# Side-chain replacements in a nanobody against a Proteus antibiotic biosynthesis monooxygenase

The target, an antibiotic biosynthesis monooxygenase from Proteus (possibly one domain of it): MIKVIAEDFIKSGSIETVLPLYQELVKASQQEALCISYDLFVDEKDPGHFIFIESWPNKEALDIHCNSEHFRRIIPMIKQYTKAESKITLVNSVFDKNID

The starting binder, a 120-residue nanobody: EVQLLESGGGEVQPGGSLRLSCAASGFTFESALMSWYRQAPGKQREWVSVISHRHLTEYAESVKGRFTISRDNAKNTLYLQMSSLRAEDTAVYYCARTVILGRYEYDDSWGQGTLVTVKP

Modelled complex:
């Protein structure tokens, strides 16, 4: 299992514009047969700091997601409104032995 | 040189079945991410299905349960088994190979397409 933390930094004036795009992306990603979980959160102290927490069975499932129609269409639309480069972190559980 | 050649298109009645093939050459097929796309007259090309080198698959919602993607790595051939065909499935179907260069960067190679017509 692969867990992904993906952070976007959205311009303060563009939050209302990106929310429908994020909603569509989240819904379509959750419908992927290989998606274990796909959720979007916002930083409590920064309304433009959006945080995806995702789980995928393996690297190939993540590659399929990043090659999906919704990802390839929607992500470039969102990136027009970013104020900084996105931060992507692949993480493992510290105490769970099912991290392969 | 990457070459992708689709075949198996034709005319069918609603509810019918077809199997499309895509013969591939010029790259290491068994390690490639392979997809089917389609383009109906007057519409944009749309994604249909993908299969990874480890046989993981995804489908567009409109074809789930009716279409099955598969690959034969020994024959360098990609397949699309289509069942329960509907008029809205009428399109030119394209085989595609994708190289993933990064999370946001990819390179597609396309075939010439094969026409599928589902009569009303």
């Amino acid at each position: 299992m692969i867990k992904v933390i993906a952070e976007d930094f959205i311009k303060s004036g563009s939050i209302e514009t990106v929310l429908p795009l994020y909603q569509e992306l989240v819904k379509a990603s959750q419908q992927e047969a290989l998606c274990i979980s796909y959720d979007l959160f916002v930083d409590e102290k920064d309304p433009g700091h959006f945080i995806f927490i995702e789980s995928w069975p393996n690297k190939e499932a993540l590659d399929i997601h990043c090659n999906s129609e919704h990802f390839r269409r929607i992500i470039p639309m969102i990136k027009q409104y970013t104020k900084a480069e996105s931060k992507i972190t692949l993480v493992n559980s510290v105490f769970d032995k099912n991290i392969d | 040189e990457v070459q992708l050649l689709e075949s198996g298109g034709g005319e069918v009645q609603p509810g019918g079945s077809l199997r499309l093939s895509c013969a591939a050459s010029g790259f290491t097929f068994e390690s490639a991410l392979m997809s089917w796309y389609r383009q109906a007259p007057g519409k944009q090309r749309e994604w249909v299905s993908v299969i990874s080198h480890r046989h993981l698959t995804e489908y567009a919602e409109s074809v789930k349960g009716r279409f099955t993607i598969s690959r034969d790595n020994a024959k360098n051939t990609l397949y699309l088994q289509m069942s329960s065909l509907r008029a809205e499935d009428t399109a030119v179907y394209y085989c595609a190979r994708t190289v993933i260069l990064g999370r946001y960067e990819y390179d597609d190679s396309w075939g010439q397409g094969t026409l599928v017509t589902v009569k009303p």

The site on the target is largely helical, taking in Glu60, Asp63, Ile64, Cys66 and Asn67, then Phe71, Arg72, Ile75 and Pro76. A loop contributes Glu32, Ala33 and Leu34, and a strand supplies Ile88. Numbering is sequential along each chain and follows no antibody scheme.

All structures here are models, and every effect on binding is computed from them, not measured. Each mutant is compared with the parent, meaning the best design so far. Replaced residues are always the binder's, and the partners they contact are the target's.

## p.Val50His

If this binder is edited by p.Val50His, it is predicted to bind far less strongly. Val50, in CDR2, rests against the target's Ile64, whereas the mutant cannot be placed reliably. A larger, more polar ring probably suits this aliphatic contact poorly, and valine stays.

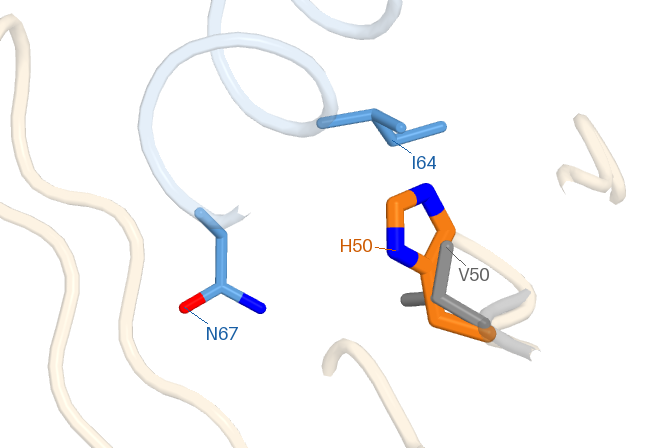
The p.Val50His mutant laid onto the parent's pose, with the old side chain gray, the new one orange, and target Ile64 and Asn67 blue. Throughout, dashed lines are the polar contacts of just the one model drawn; some don't hold up in repeat predictions, and the text doesn't count them.

## p.Ser52Arg and p.Ile100Asn

Due to p.Ser52Arg and p.Ile100Asn, the modelled interaction is severely undermined. In the parent, Ser52 of CDR2 touches Glu60 and Ile100 of CDR3 touches Asp63. Arginine beside a glutamate sounds attractive, yet no convincing complex emerges. Crowding at position 52 is plausible, but neither replacement is tested alone, and both are dropped.

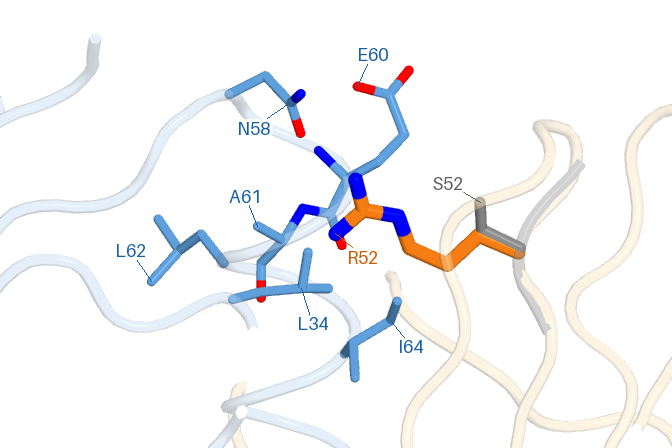
p.Ser52Arg overlaid on the parent's pose, near target Leu34, Glu60, Ala61 and Ile64.

## p.Tyr104Met and p.Tyr106Gln

All told, the mutant with p.Tyr104Met and p.Tyr106Gln is expected to bind much more weakly. In the parent's CDR3, Tyr104 lies against Phe71 and Ile75, while Tyr106 leans on Arg72 and hydrogen-bonds to it. The mutant's binding mode is uncertain. Trading both rings for flexible chains may cost too much well-shaped packing surface, and the parent stands.

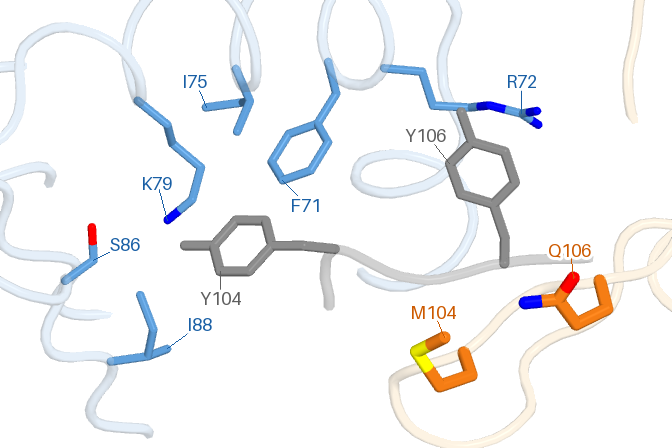
p.Tyr104Met and p.Tyr106Gln superposed on the parent's pose, with target Phe71, Arg72 and Ile75.

## p.Arg54Gly and p.Tyr106Phe

When p.Arg54Gly and p.Tyr106Phe are introduced into the parent, predicted binding holds steady. In CDR2, Arg54's salt bridge with Glu60 gives way to a backbone hydrogen bond. Phe106 loses the hydrogen bond to Arg72 but still lies against it and also reaches Phe71. Elsewhere, binder Ser52 picks up Ile64, while binder Glu58 loses part of its hold on the target loop. Gains and losses may cancel, and the pair is not carried forward.

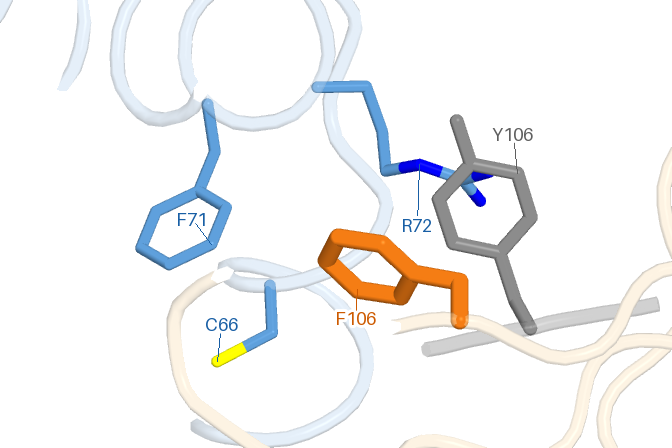
p.Tyr106Phe beside target Cys66, Phe71 and Arg72.

## p.Leu33Gln and p.Arg103Ser

Here p.Leu33Gln and p.Arg103Ser are examined, and computed binding is greatly diminished by them. Leu33 of CDR1 normally touches Asn67, while Arg103 of CDR3 lies along Phe71 and Ile88 and forms a salt bridge with the target's Glu54. Serine presumably lacks that reach, but with two changes and no dependable model the cause stays open. Neither is kept.

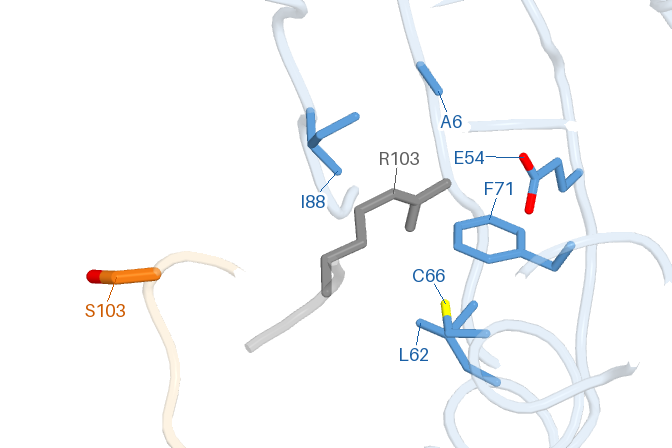
p.Arg103Ser laid onto the parent's pose, among target Glu54, Phe71 and Ile88.

## p.Tyr104Leu

With p.Tyr104Leu in place, the binder is predicted to outperform the parent. Leucine keeps the tyrosine's contacts with Phe71 and Ile75 and adds Pro76. These are all nonpolar side chains with no need for a hydroxyl partner, so a compact, branched hydrocarbon plausibly fits them better. This mutant becomes the parent.

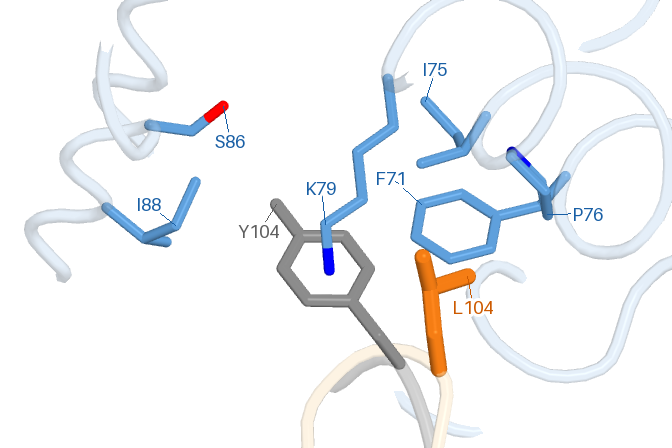
p.Tyr104Leu with target Phe71, Ile75 and Pro76.

## p.Tyr106Arg

If the new parent receives p.Tyr106Arg, it is expected to bind far less strongly. In this parent, Tyr106 sits against Cys66 and Arg72 and hydrogen-bonds to the Cys66 backbone. The mutant finds no trustworthy placement, perhaps because it removes the ring and puts a positive charge next to Arg72. Tyrosine stays.

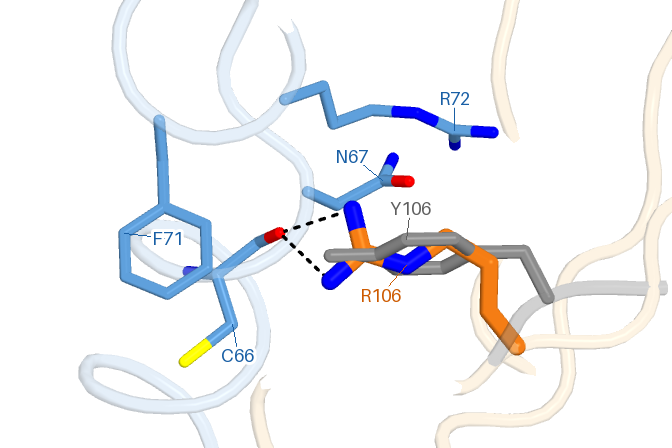
p.Tyr106Arg near target Cys66, Asn67, Phe71 and Arg72.

## p.Glu58Leu

Due to p.Glu58Leu, the predicted interaction is badly undermined. Glu58, in CDR2, touches Glu32, Ala33, Leu34 and Ile64, and hydrogen-bonds to the backbone of Ala33 and Leu34. Its closeness to the like-charged Glu32 looks like a flaw, but leucine leaves the complex poorly defined. The backbone bonds, which a hydrocarbon side chain cannot make, probably outweigh the repulsion. The parent is retained.

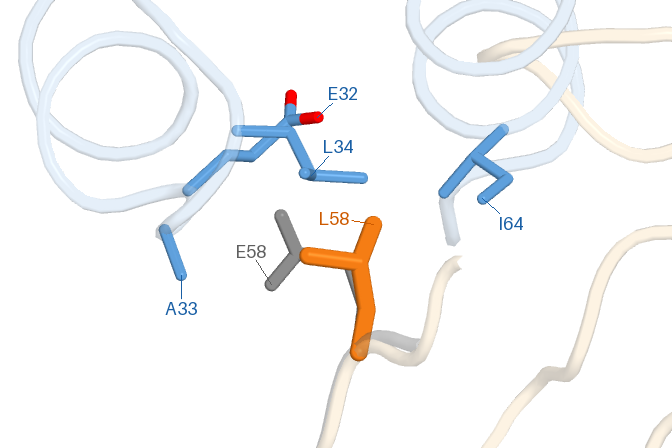
p.Glu58Leu overlaid on the parent's pose, with target Glu32, Ala33, Leu34 and Ile64.

## p.Ser52Asp

All told, the p.Ser52Asp mutant is computed to bind much more weakly. Ser52 sits directly against Glu60, so aspartate would bring two carboxylates together. Repulsion is a reasonable guess, though there is no reliable mutant structure to check it against. Serine stays.

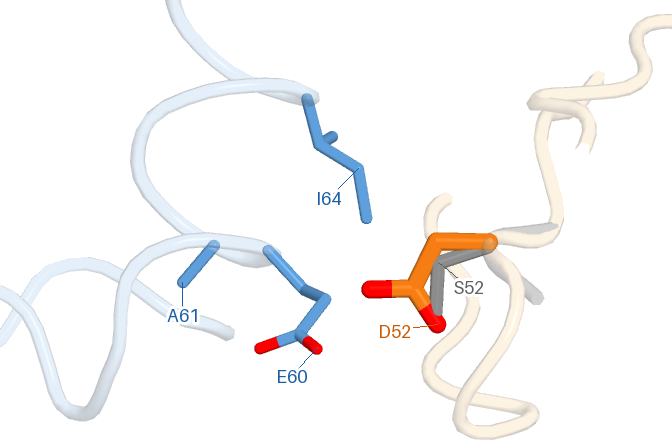
p.Ser52Asp superposed on the parent's pose, beside target Glu60, Ala61 and Ile64.

## p.Ser52Leu and p.Leu104Trp

When p.Ser52Leu and p.Leu104Trp are introduced, modelled binding declines sharply. Leu52 keeps Glu60 and adds Ile64, while Trp104 keeps Ile75 but exchanges Phe71 and Pro76 for Lys79. Target Glu60 also loses its hydrogen bond to binder His53 and its salt bridge to binder Arg54. New contacts from the binder's Leu33, Ser35 and Tyr37 do not compensate. Extra bulk at either position may shift how the binder sits, and both replacements are discarded.

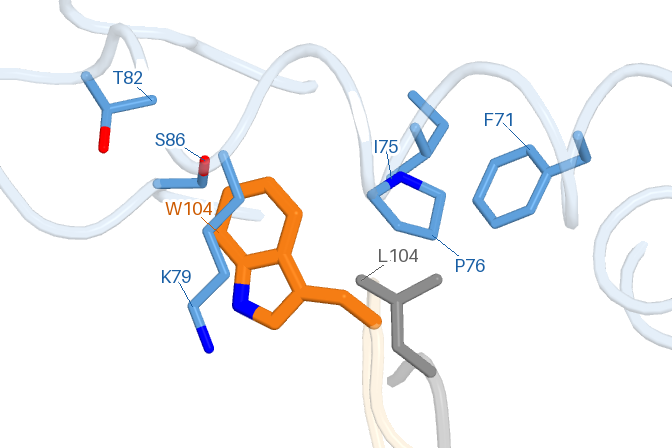
p.Leu104Trp with target Phe71, Ile75, Pro76 and Lys79.

## p.Leu56Ile

Here p.Leu56Ile is examined, and predicted binding is greatly diminished by it. Leu56, in CDR2, touches Leu34, Glu60 and Ala61, and isoleucine loses only Ala61. Branching nearer the backbone may spoil the fit, but the contacts hardly explain so large a drop. Leucine stays.

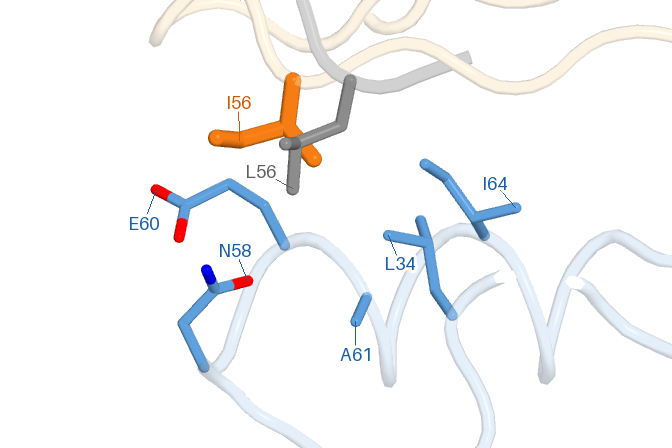
p.Leu56Ile among target Leu34, Glu60 and Ala61.

## p.His53Lys and p.Arg54Ser

With p.His53Lys and p.Arg54Ser in place, the binder is expected to outperform the parent. Lys53 still touches Glu60, though without the histidine's hydrogen bond. Ser54 replaces the arginine's salt bridge with backbone and side-chain hydrogen bonds to Glu60. Short-range bonding may suit this carboxylate while lysine keeps a positive charge nearby, but the credit cannot be divided. Both pass into the new parent.

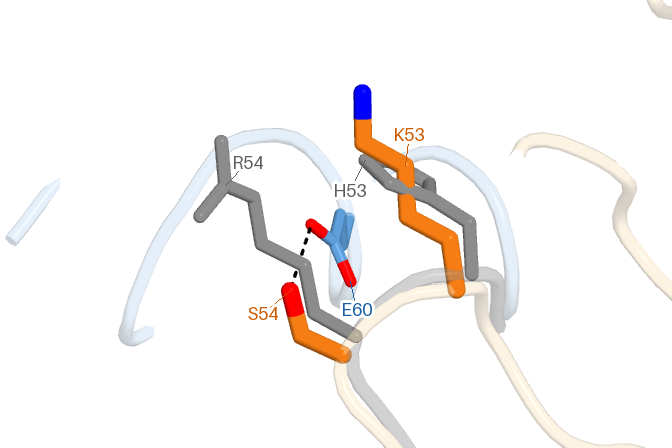
p.His53Lys and p.Arg54Ser around target Glu60.

## p.Ile100Arg

If this parent is edited by p.Ile100Arg, it is predicted to bind about as strongly. Residue 100 moves from Asp63 to Cys66 without forming a salt bridge. Binder Leu104 trades Phe71 for Lys79, and binder Tyr106 shifts its packing from Cys66 to Asn67. The contacts seem merely redistributed, and isoleucine is retained.

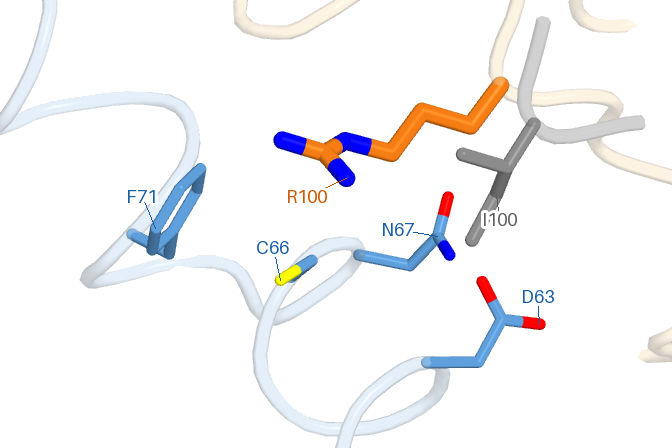
p.Ile100Arg near target Asp63, Cys66, Asn67 and Phe71.

## p.Arg103Gln and p.Tyr106Asn

Due to p.Arg103Gln and p.Tyr106Asn, the computed interaction is heavily undermined. In the current parent, Arg103 touches only Ile88, while Tyr106 engages Cys66 and Arg72. The mutant settles into no credible pose. Losing the ring at 106 would fit the earlier results, although position 103 may contribute. Neither replacement is kept.

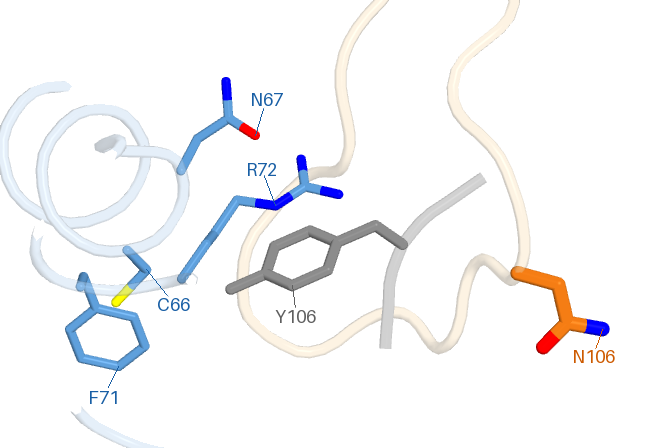
p.Tyr106Asn laid onto the parent's pose, with target Cys66, Asn67, Phe71 and Arg72.

## p.Ser54Arg and p.Glu58Val

All told, the mutant with p.Ser54Arg and p.Glu58Val is predicted to bind far more weakly. Arg54 restores the Glu60 salt bridge at the expense of serine's hydrogen bonds. Val58 still touches Leu34 and Ile64 but makes no bonds to the loop backbone, and binder Tyr106 stops packing against Cys66. The resemblance to p.Glu58Leu casts suspicion on valine without isolating it. The parent stands.

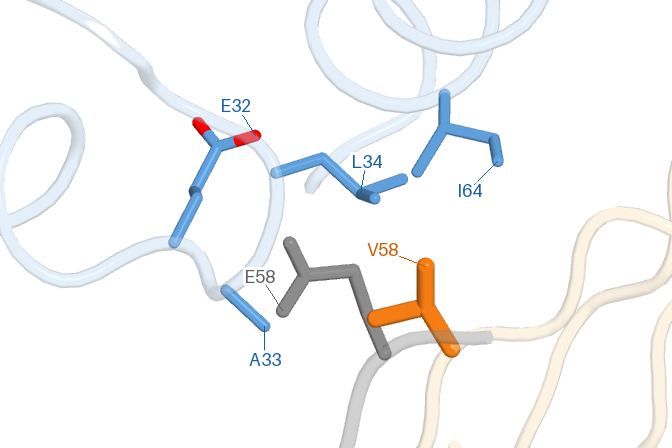
p.Glu58Val beside target Glu32, Ala33, Leu34 and Ile64.

## p.Glu30Ser and p.Glu58Asp

When p.Glu30Ser and p.Glu58Asp are introduced, predicted binding improves. Position 30, in CDR1, has no lasting contact before or after. Asp58 remains near Glu32 and keeps the contact and backbone hydrogen bond with Ala33, but lets go of Leu34 and Ile64. These reduced contacts do not explain the gain. A shorter acid may be easier to hold in place, or removing a negative charge may help at an acidic site. Both are carried forward.

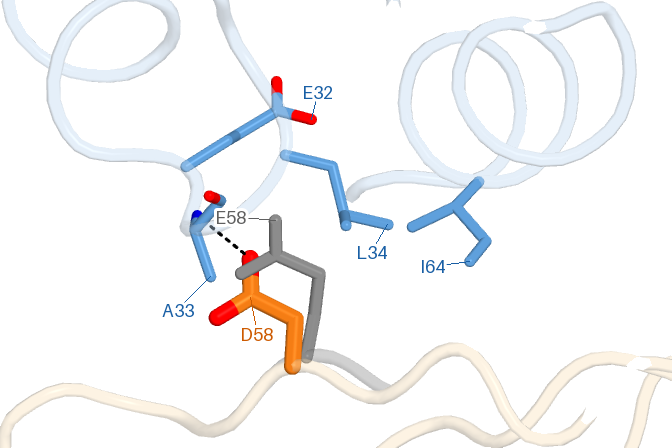
p.Glu58Asp with target Glu32, Ala33, Leu34 and Ile64.

## p.Arg103Tyr and p.Tyr106Ile

Here p.Arg103Tyr and p.Tyr106Ile are examined, and modelled binding is greatly diminished by them. Tyr103 keeps Ile88, adds Leu62, Cys66 and Phe71, and hydrogen-bonds to target Glu54, while binder Ser35 and Thr98 gain bonds to Asn67. However, Ile106 holds only Arg72, binder Asp58 leaves Ala33, and binder Leu104 leaves Ile75. The new contacts apparently cannot repay those losses, and the parent is kept.

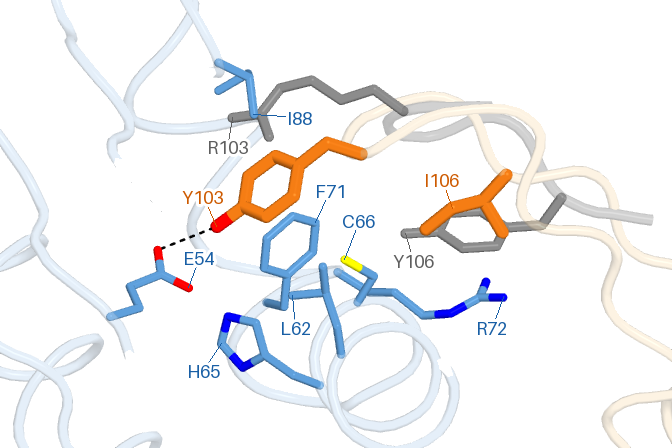
p.Arg103Tyr and p.Tyr106Ile among target Glu54, Leu62, Cys66, Phe71, Arg72 and Ile88.

## The resulting design and what the target wants

The best design overall: EVQLLESGGGEVQPGGSLRLSCAASGFTFSSALMSWYRQAPGKQREWVSVISKSHLTDYAESVKGRFTISRDNAKNTLYLQMSSLRAEDTAVYYCARTVILGRLEYDDSWGQGTLVTVKP

It carries p.Glu30Ser, p.His53Lys, p.Arg54Ser, p.Glu58Asp and p.Tyr104Leu. Its interface is modelled with confidence, and it is predicted to bind far better than the starting nanobody.

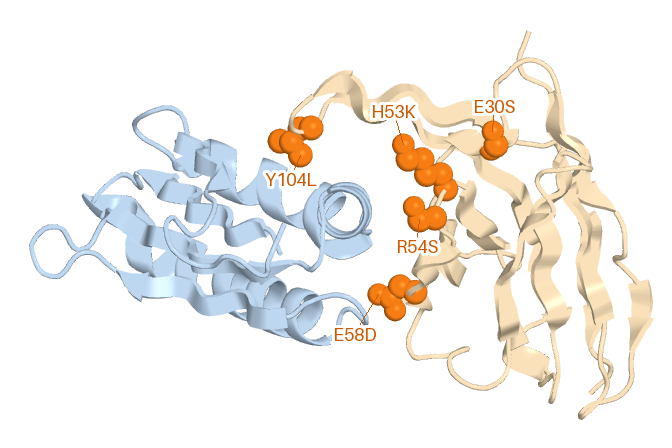
The whole final complex, with the target pale blue, the binder pale orange and the side chains that differ from the start as orange spheres.

In CDR2, the predictions favor small hydrogen-bonding residues around target Glu60, namely Ser52 and Ser54, with Lys53 between them. They favor an acid at binder position 58 that bonds to the target's Ala33 backbone, even with Glu32 close by. Binder Val50 and Leu56 supply nonpolar packing on Ile64 and Leu34, respectively.

In CDR3, they favor leucine at 104 against the target's Phe71, Ile75 and Pro76, and an aromatic ring at 106 beside Arg72. The best design also keeps binder Arg103 on Ile88 and binder Asp108 paired with Arg72, though neither is tested alone. Position 100 appears more tolerant.

The predictions argue against histidine at 50, an acid or probably bulk at 52, isoleucine at 56, hydrocarbons at 58 and nonaromatic residues at 106. They also disfavor gaining contacts at the cost of the binder's hold on Glu60, the Ala33 loop or the nonpolar patch around Ile75.